Biochemist: How does a binder cover exposed hydrophobic side chains when lysines and arginines sit right beside them? That is the problem at this site on an HD domain-containing protein from an Actinomycetota bacterium.

The target sequence is: MSKISHLAKRFVLSLVPAQVQEIERQWVHSVLTPSEFDLWNKMMAQDRRHSVLVGRRFVKYRPSSNSSEIAGALLHDVGKSAARLGTLARVIATLVGSRTNRFRQYHDHEAIGAAMLRSIGSDEITIVMVEGSCVGELKNALNRADDI

The starting minibinder, 92 residues long, is: SDEYLAALFGHVRDVYNAAQNPTPESEREFRRQYRAKRRLFRRIRDPRLRRDFLHFLRRLRDIFESAAAAGGASPLDIEEALLDAVDEVFGN

Structural biologist: Every structure and outcome here is computed, not measured in an assay. The binder meets the site mainly through helices 1 and 4.

Biochemist: Is N92S predicted to improve on the starting design?

Structural biologist: No, they are roughly equal. The binder's terminal Asn92 only grazes target Met1 and Asp147. Serine hydrogen-bonds to Asp147 without evident benefit, so the start remains the running best.

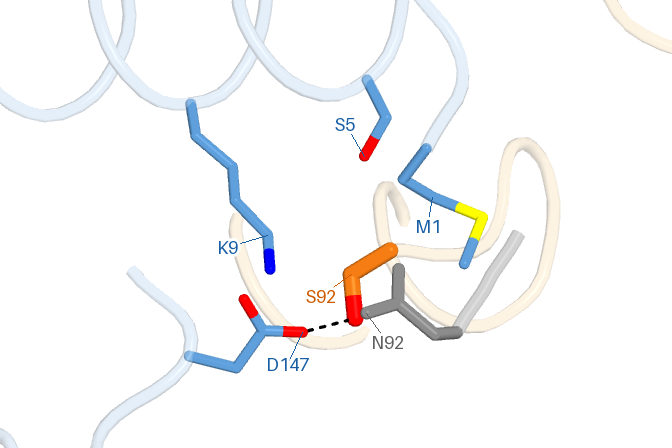
N92S is shown with the old side chain gray, the new one orange, and target Met1, Ser5, Lys9 and Asp147 blue. Throughout, dashed lines are the polar contacts of just the one model drawn; the description keeps to bonds found in a majority of the models.

Biochemist: If I order F9W+V86I, should I expect better or worse binding?

Structural biologist: Better, by prediction, and both swaps enter the running best. Trp9 in helix 1 keeps phenylalanine's contacts with target Leu7, Ala8 and Phe11, while Ile86 in helix 4 keeps valine's with Ser5, Ala8 and Lys9. The larger side chains may fill this surface more fully, but neither can take the credit alone.

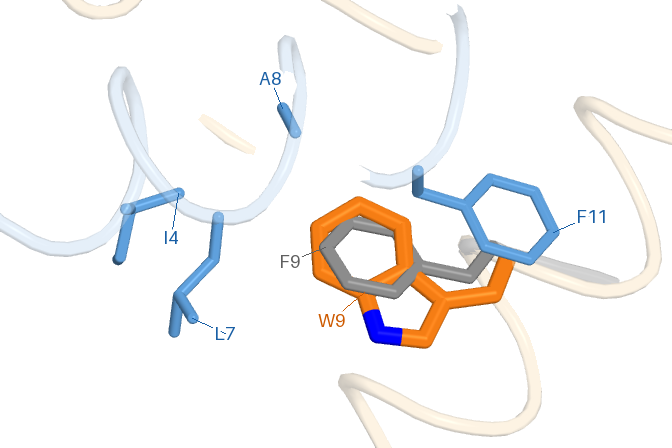
F9W is shown beside target Leu7, Ala8 and Phe11.

Biochemist: Does E79Q reduce affinity?

Structural biologist: Yes, predicted affinity falls, so Glu79 stays. In helix 4, it rests against target Val16 and Leu53 and forms a salt bridge with Arg49. Glutamine keeps Val16 and hydrogen-bonds to the target's Val12 backbone, but leaves both Leu53 and Arg49. This step cannot separate those losses.

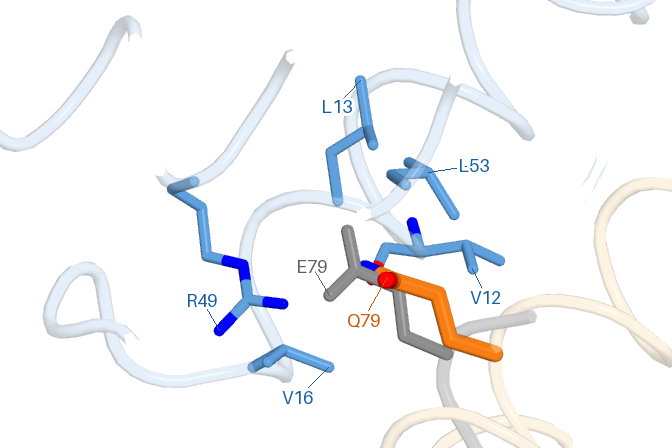
E79Q is shown with target Val12, Val16, Arg49 and Leu53.

Biochemist: With E79R, is binding tightened or loosened?

Structural biologist: Greatly loosened in the model, and the swap is dropped. Arginine lies against target Val12 and Val16, again giving up Leu53 and the salt bridge. A positive charge near the target's Arg49 may add repulsion.

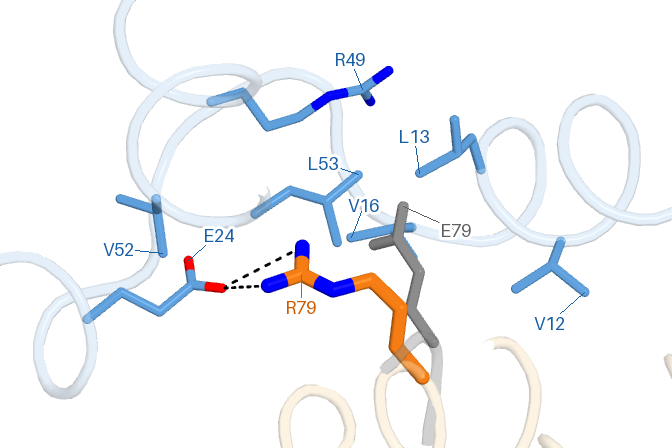
E79R is shown with target Val12, Val16, Arg49 and Leu53.

Biochemist: After F90H, how well does it bind?

Structural biologist: Far less well, by prediction, so Phe90 stays. Its ring in helix 4 covers target Ile4 and Ser5, and it makes a backbone hydrogen bond to Ser2. The more polar histidine may suit that patch poorly, but the variant cannot be placed reliably enough to read its contacts.

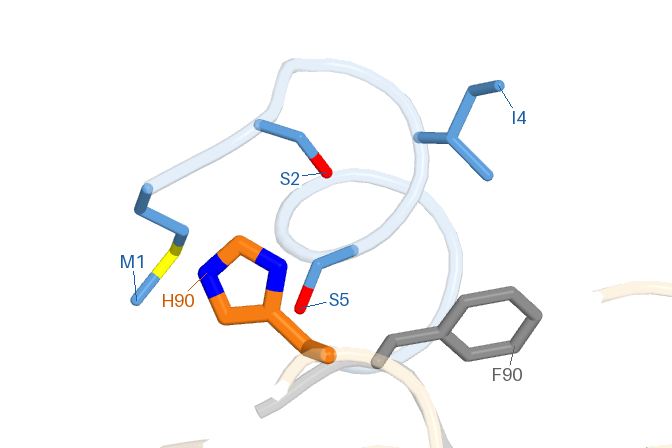
F90H is shown near target Ser2, Ile4 and Ser5.

Biochemist: Is L49T predicted to improve on the running best?

Structural biologist: No, it is about level and is not kept. Leu49 in helix 3 just brushes target Ile4, and threonine makes no consistent contact, so little seems at stake.

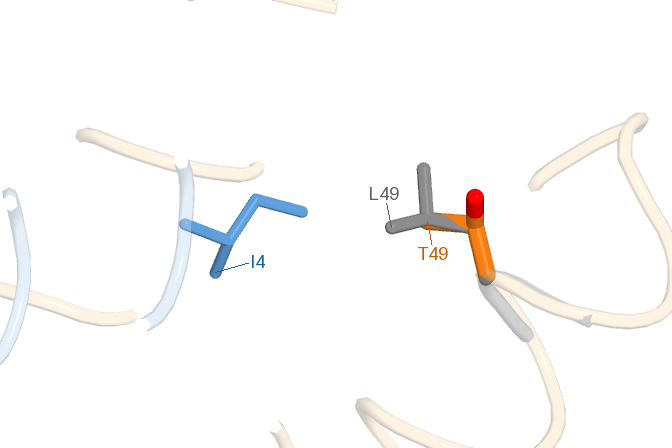
L49T is shown with target Ile4.

Biochemist: Would R13Q bind better or worse?

Structural biologist: Worse; predicted binding drops, and Arg13 stays in helix 1. Both side chains lie against target Phe11 and Leu15, so the contacts don't explain the loss.

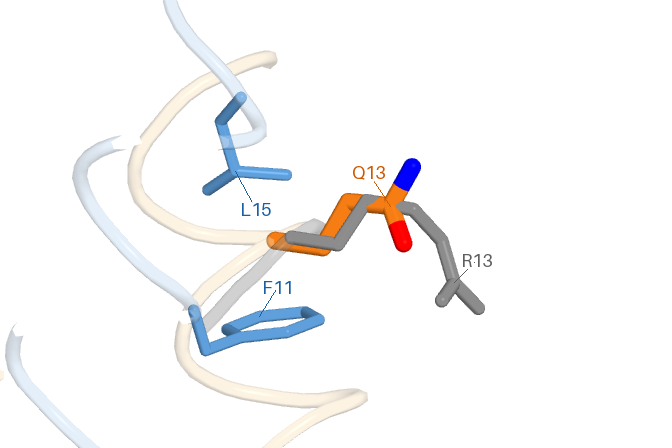
R13Q is shown beside target Phe11 and Leu15.

Biochemist: Does I86S reduce affinity?

Structural biologist: Yes, computed affinity falls sharply, so Ile86 stays. It sits against target Ser5, Ala8 and Lys9, a surface that small, polar serine probably cannot fill. That is an inference, since the variant has no dependable bound structure.

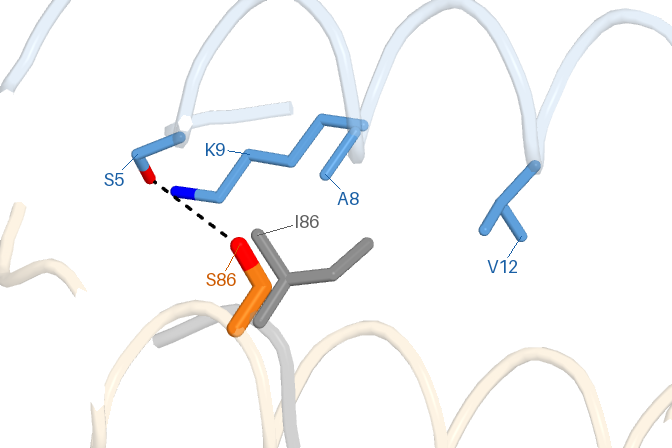
I86S is shown with target Ser5, Ala8 and Lys9.

Biochemist: Does E79K tighten or loosen binding?

Structural biologist: It loosens predicted binding greatly and is discarded. Lysine trades glutamate's partners for target Val12 and Leu15, hydrogen-bonding to the latter's backbone. As with arginine, a long cation seems ill suited to the space by target Leu53 and Arg49.

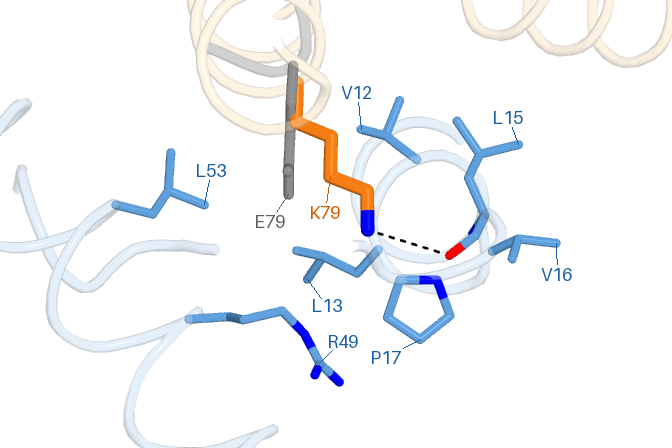
E79K is shown with target Val12, Leu15, Arg49 and Leu53.

Biochemist: How well does it bind after L82F?

Structural biologist: About as well as before, by prediction, so Leu82 remains in helix 4. Either side chain touches target Val12, and the ring finds no additional partner.

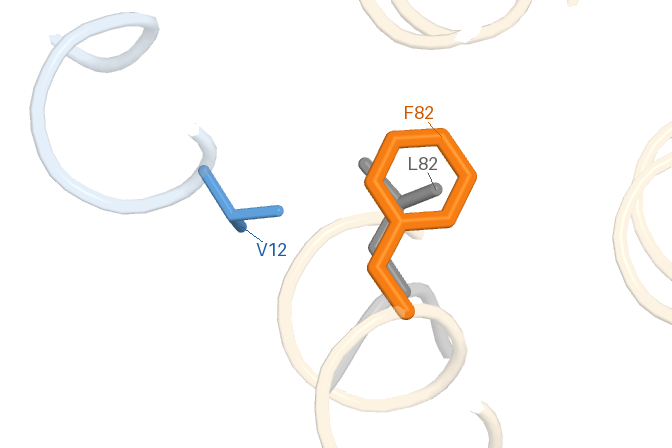
L82F is shown beside target Val12.

Biochemist: Is D84E a predicted improvement?

Structural biologist: No, a step backward, so Asp84 stays in helix 4. Glutamate preserves the salt bridge to target Lys60 and adds packing against it, which leaves the decline unexplained.

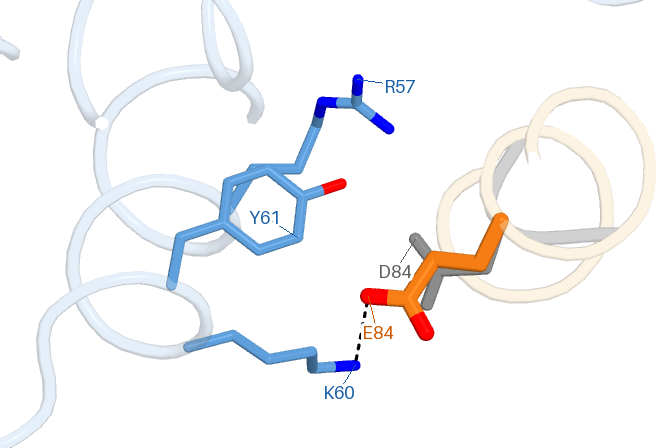
D84E is shown with target Arg57, Lys60 and Tyr61.

Biochemist: If I order R13Y, should it bind better or worse?

Structural biologist: Far worse in the prediction, and it is not kept. Tyrosine meets target Phe11 and Leu15 just as arginine does. Binder Leu83 loses touch with target Ile148, but that does not clearly account for so large a drop.

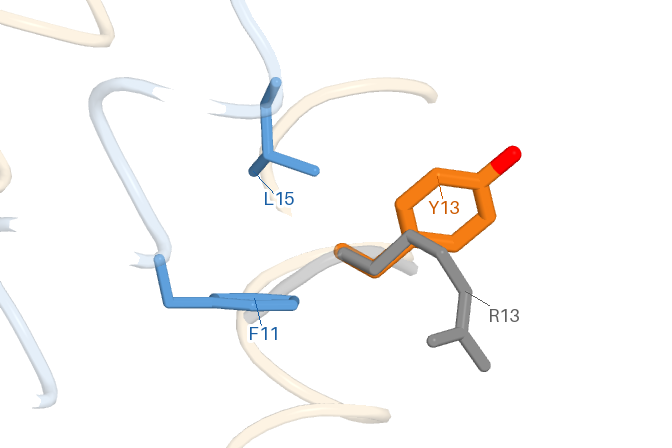
R13Y is shown beside target Phe11 and Leu15.

Biochemist: Does F53L reduce affinity?

Structural biologist: No, modelled affinity holds steady, and the running best is unchanged. Phe53 in helix 3 only skims target Ile4, and leucine has no stable contact, suggesting a peripheral position.

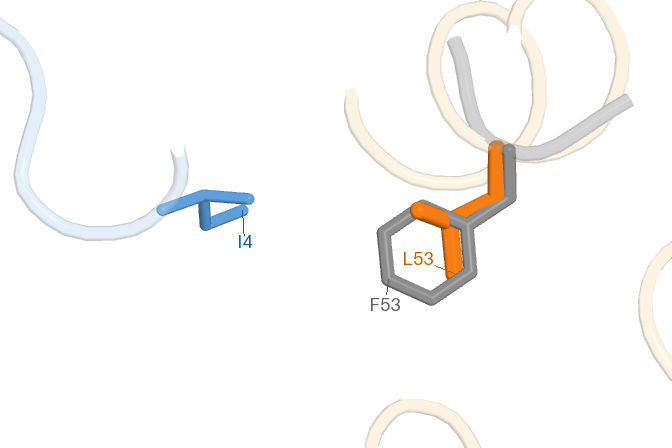
F53L is shown with target Ile4.

Biochemist: With E79T, is binding tightened or loosened?

Structural biologist: Tightened in the model, making this the running best. Threonine gives up the salt bridge to target Arg49 but holds both Val16 and Leu53, whereas glutamine, arginine and lysine all lose Leu53. A compact fit against these hydrophobic residues therefore seems to matter more than negative charge. Nearby, binder Leu76 exchanges target Arg56 for Val52.

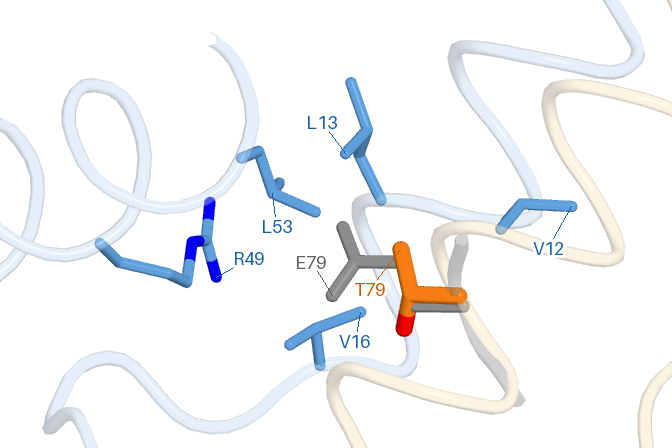
E79T is shown with target Val16, Arg49 and Leu53.

Biochemist: After D77T+F90S, how well does it bind?

Structural biologist: Less well, by prediction, so neither swap is kept. In helix 4, Thr77 replaces a salt bridge to target Arg56 with a hydrogen bond. Ser90 touches target Met1 instead of Ser2, Ile4 and Ser5. Losing the ring is a plausible cause, given F90H, but the two effects are not separated.

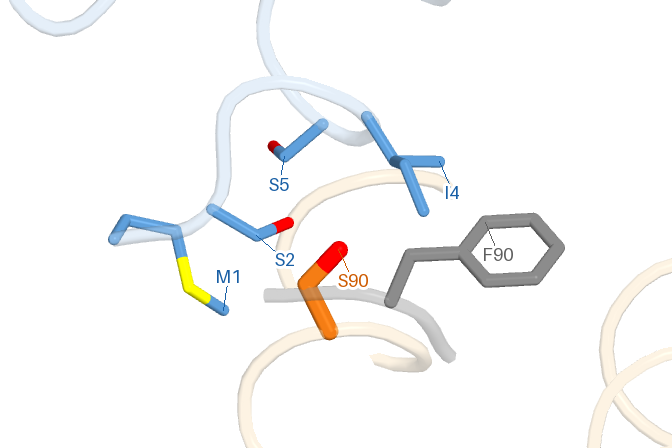
F90S is shown near target Met1, Ser2, Ile4 and Ser5.

Biochemist: Is L49F+D77W predicted to improve on the running best?

Structural biologist: No, it is a large setback, and both are dropped. Phe49 makes fuller contact with target Ile4 than leucine does, while Trp77 loses the salt bridge and scarcely reaches target Arg56. Either bulky replacement could be responsible.

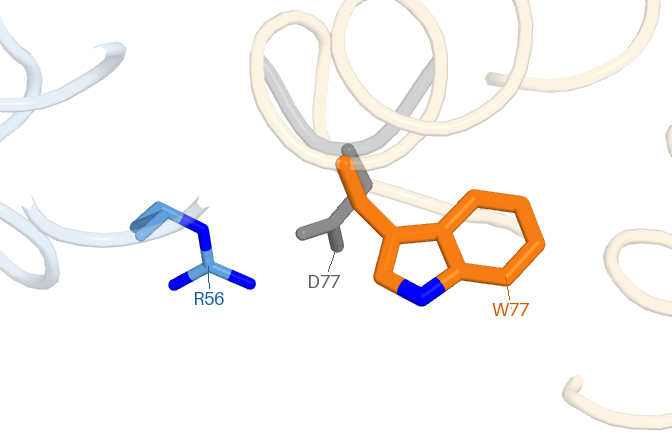
D77W is shown beside target Arg56.

Biochemist: Would E80L bind better or worse?

Structural biologist: Better; predicted binding improves, and Leu80 joins the running best. Glu80 in helix 4 forms salt bridges with target Arg56 and Lys60, while leucine settles against Leu53, Arg56 and Arg57. Binder Asp77 also loses its bridge to Arg56. Arginine has a hydrocarbon stem, and covering those stems along with Leu53 may be worth more than ion pairs that compete with water.

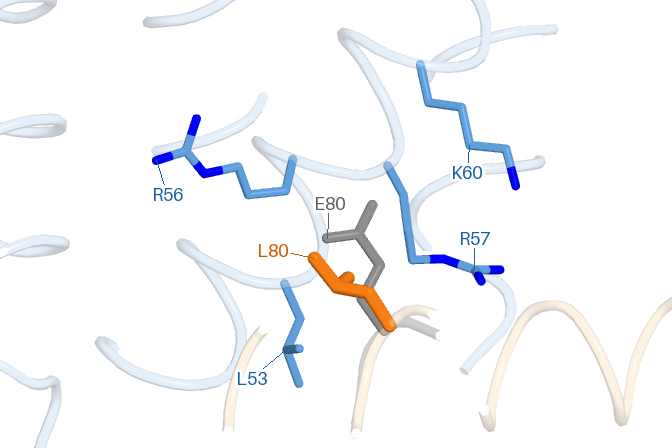
E80L is shown with target Leu53, Arg56, Arg57 and Lys60.

Biochemist: On this background, does D84E reduce affinity?

Structural biologist: No, predicted affinity is about the same, and Asp84 stays. Glutamate trades the salt bridge to target Lys60 for packing against it, a hydrogen bond to Tyr61 and a bridge to Arg144. These may balance out. The same swap hurts before Thr79 and Leu80 arrive, so its effect seems to depend on its neighbours.

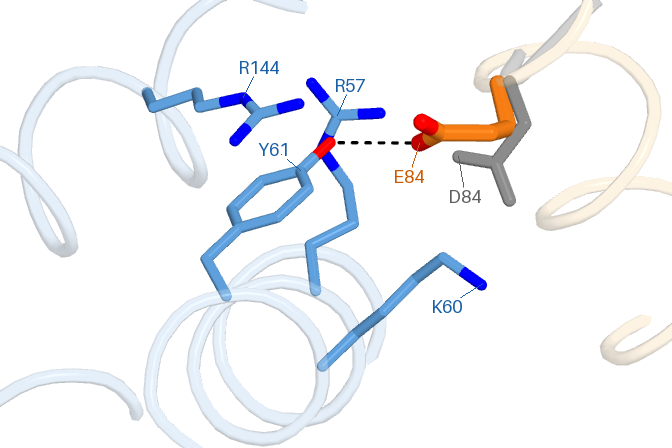
D84E is shown with target Lys60, Tyr61 and Arg144.

Biochemist: Which design is best overall?

Structural biologist: The one carrying F9W+E79T+E80L+V86I, which has a confidently modelled interface and is predicted to bind far better than the start.

Its sequence is: SDEYLAALWGHVRDVYNAAQNPTPESEREFRRQYRAKRRLFRRIRDPRLRRDFLHFLRRLRDIFESAAAAGGASPLDITLALLDAIDEVFGN

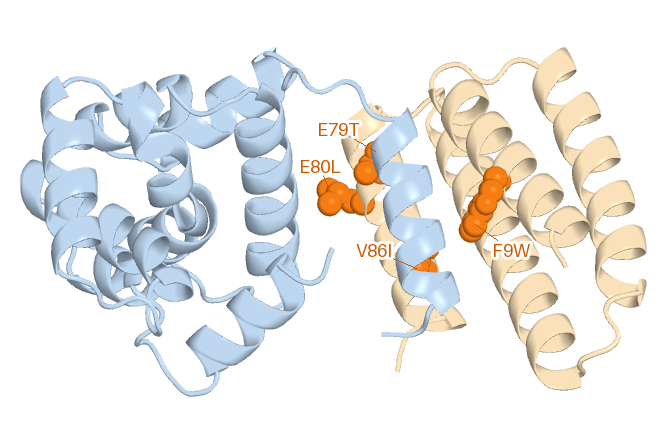
The whole final complex is shown with the target pale blue, the binder pale orange, and side chains that differ from the start as orange spheres.

Biochemist: So what does this target want from a binder?

Structural biologist: The predictions favor nonpolar packing, even beside charged residues. Along the target's first helix, that means binder Trp9 and Ile86, whose gain is seen only as a pair, and the ring of Phe90. Around target Leu53, they favor compact Thr79 and aliphatic Leu80. Acidic binder residues remain alongside, with Asp84 pairing with target Lys60, and Asp87, never varied, with Lys9 and Arg57. At binder position 13, arginine is preferred to glutamine or tyrosine.

In the binder, the predictions argue against glutamine and especially long cations at 79, serine at 86, histidine at 90, and bulky aromatics at 49 and 77 together. The single swaps at 49, 53, 82 and 92 make little difference.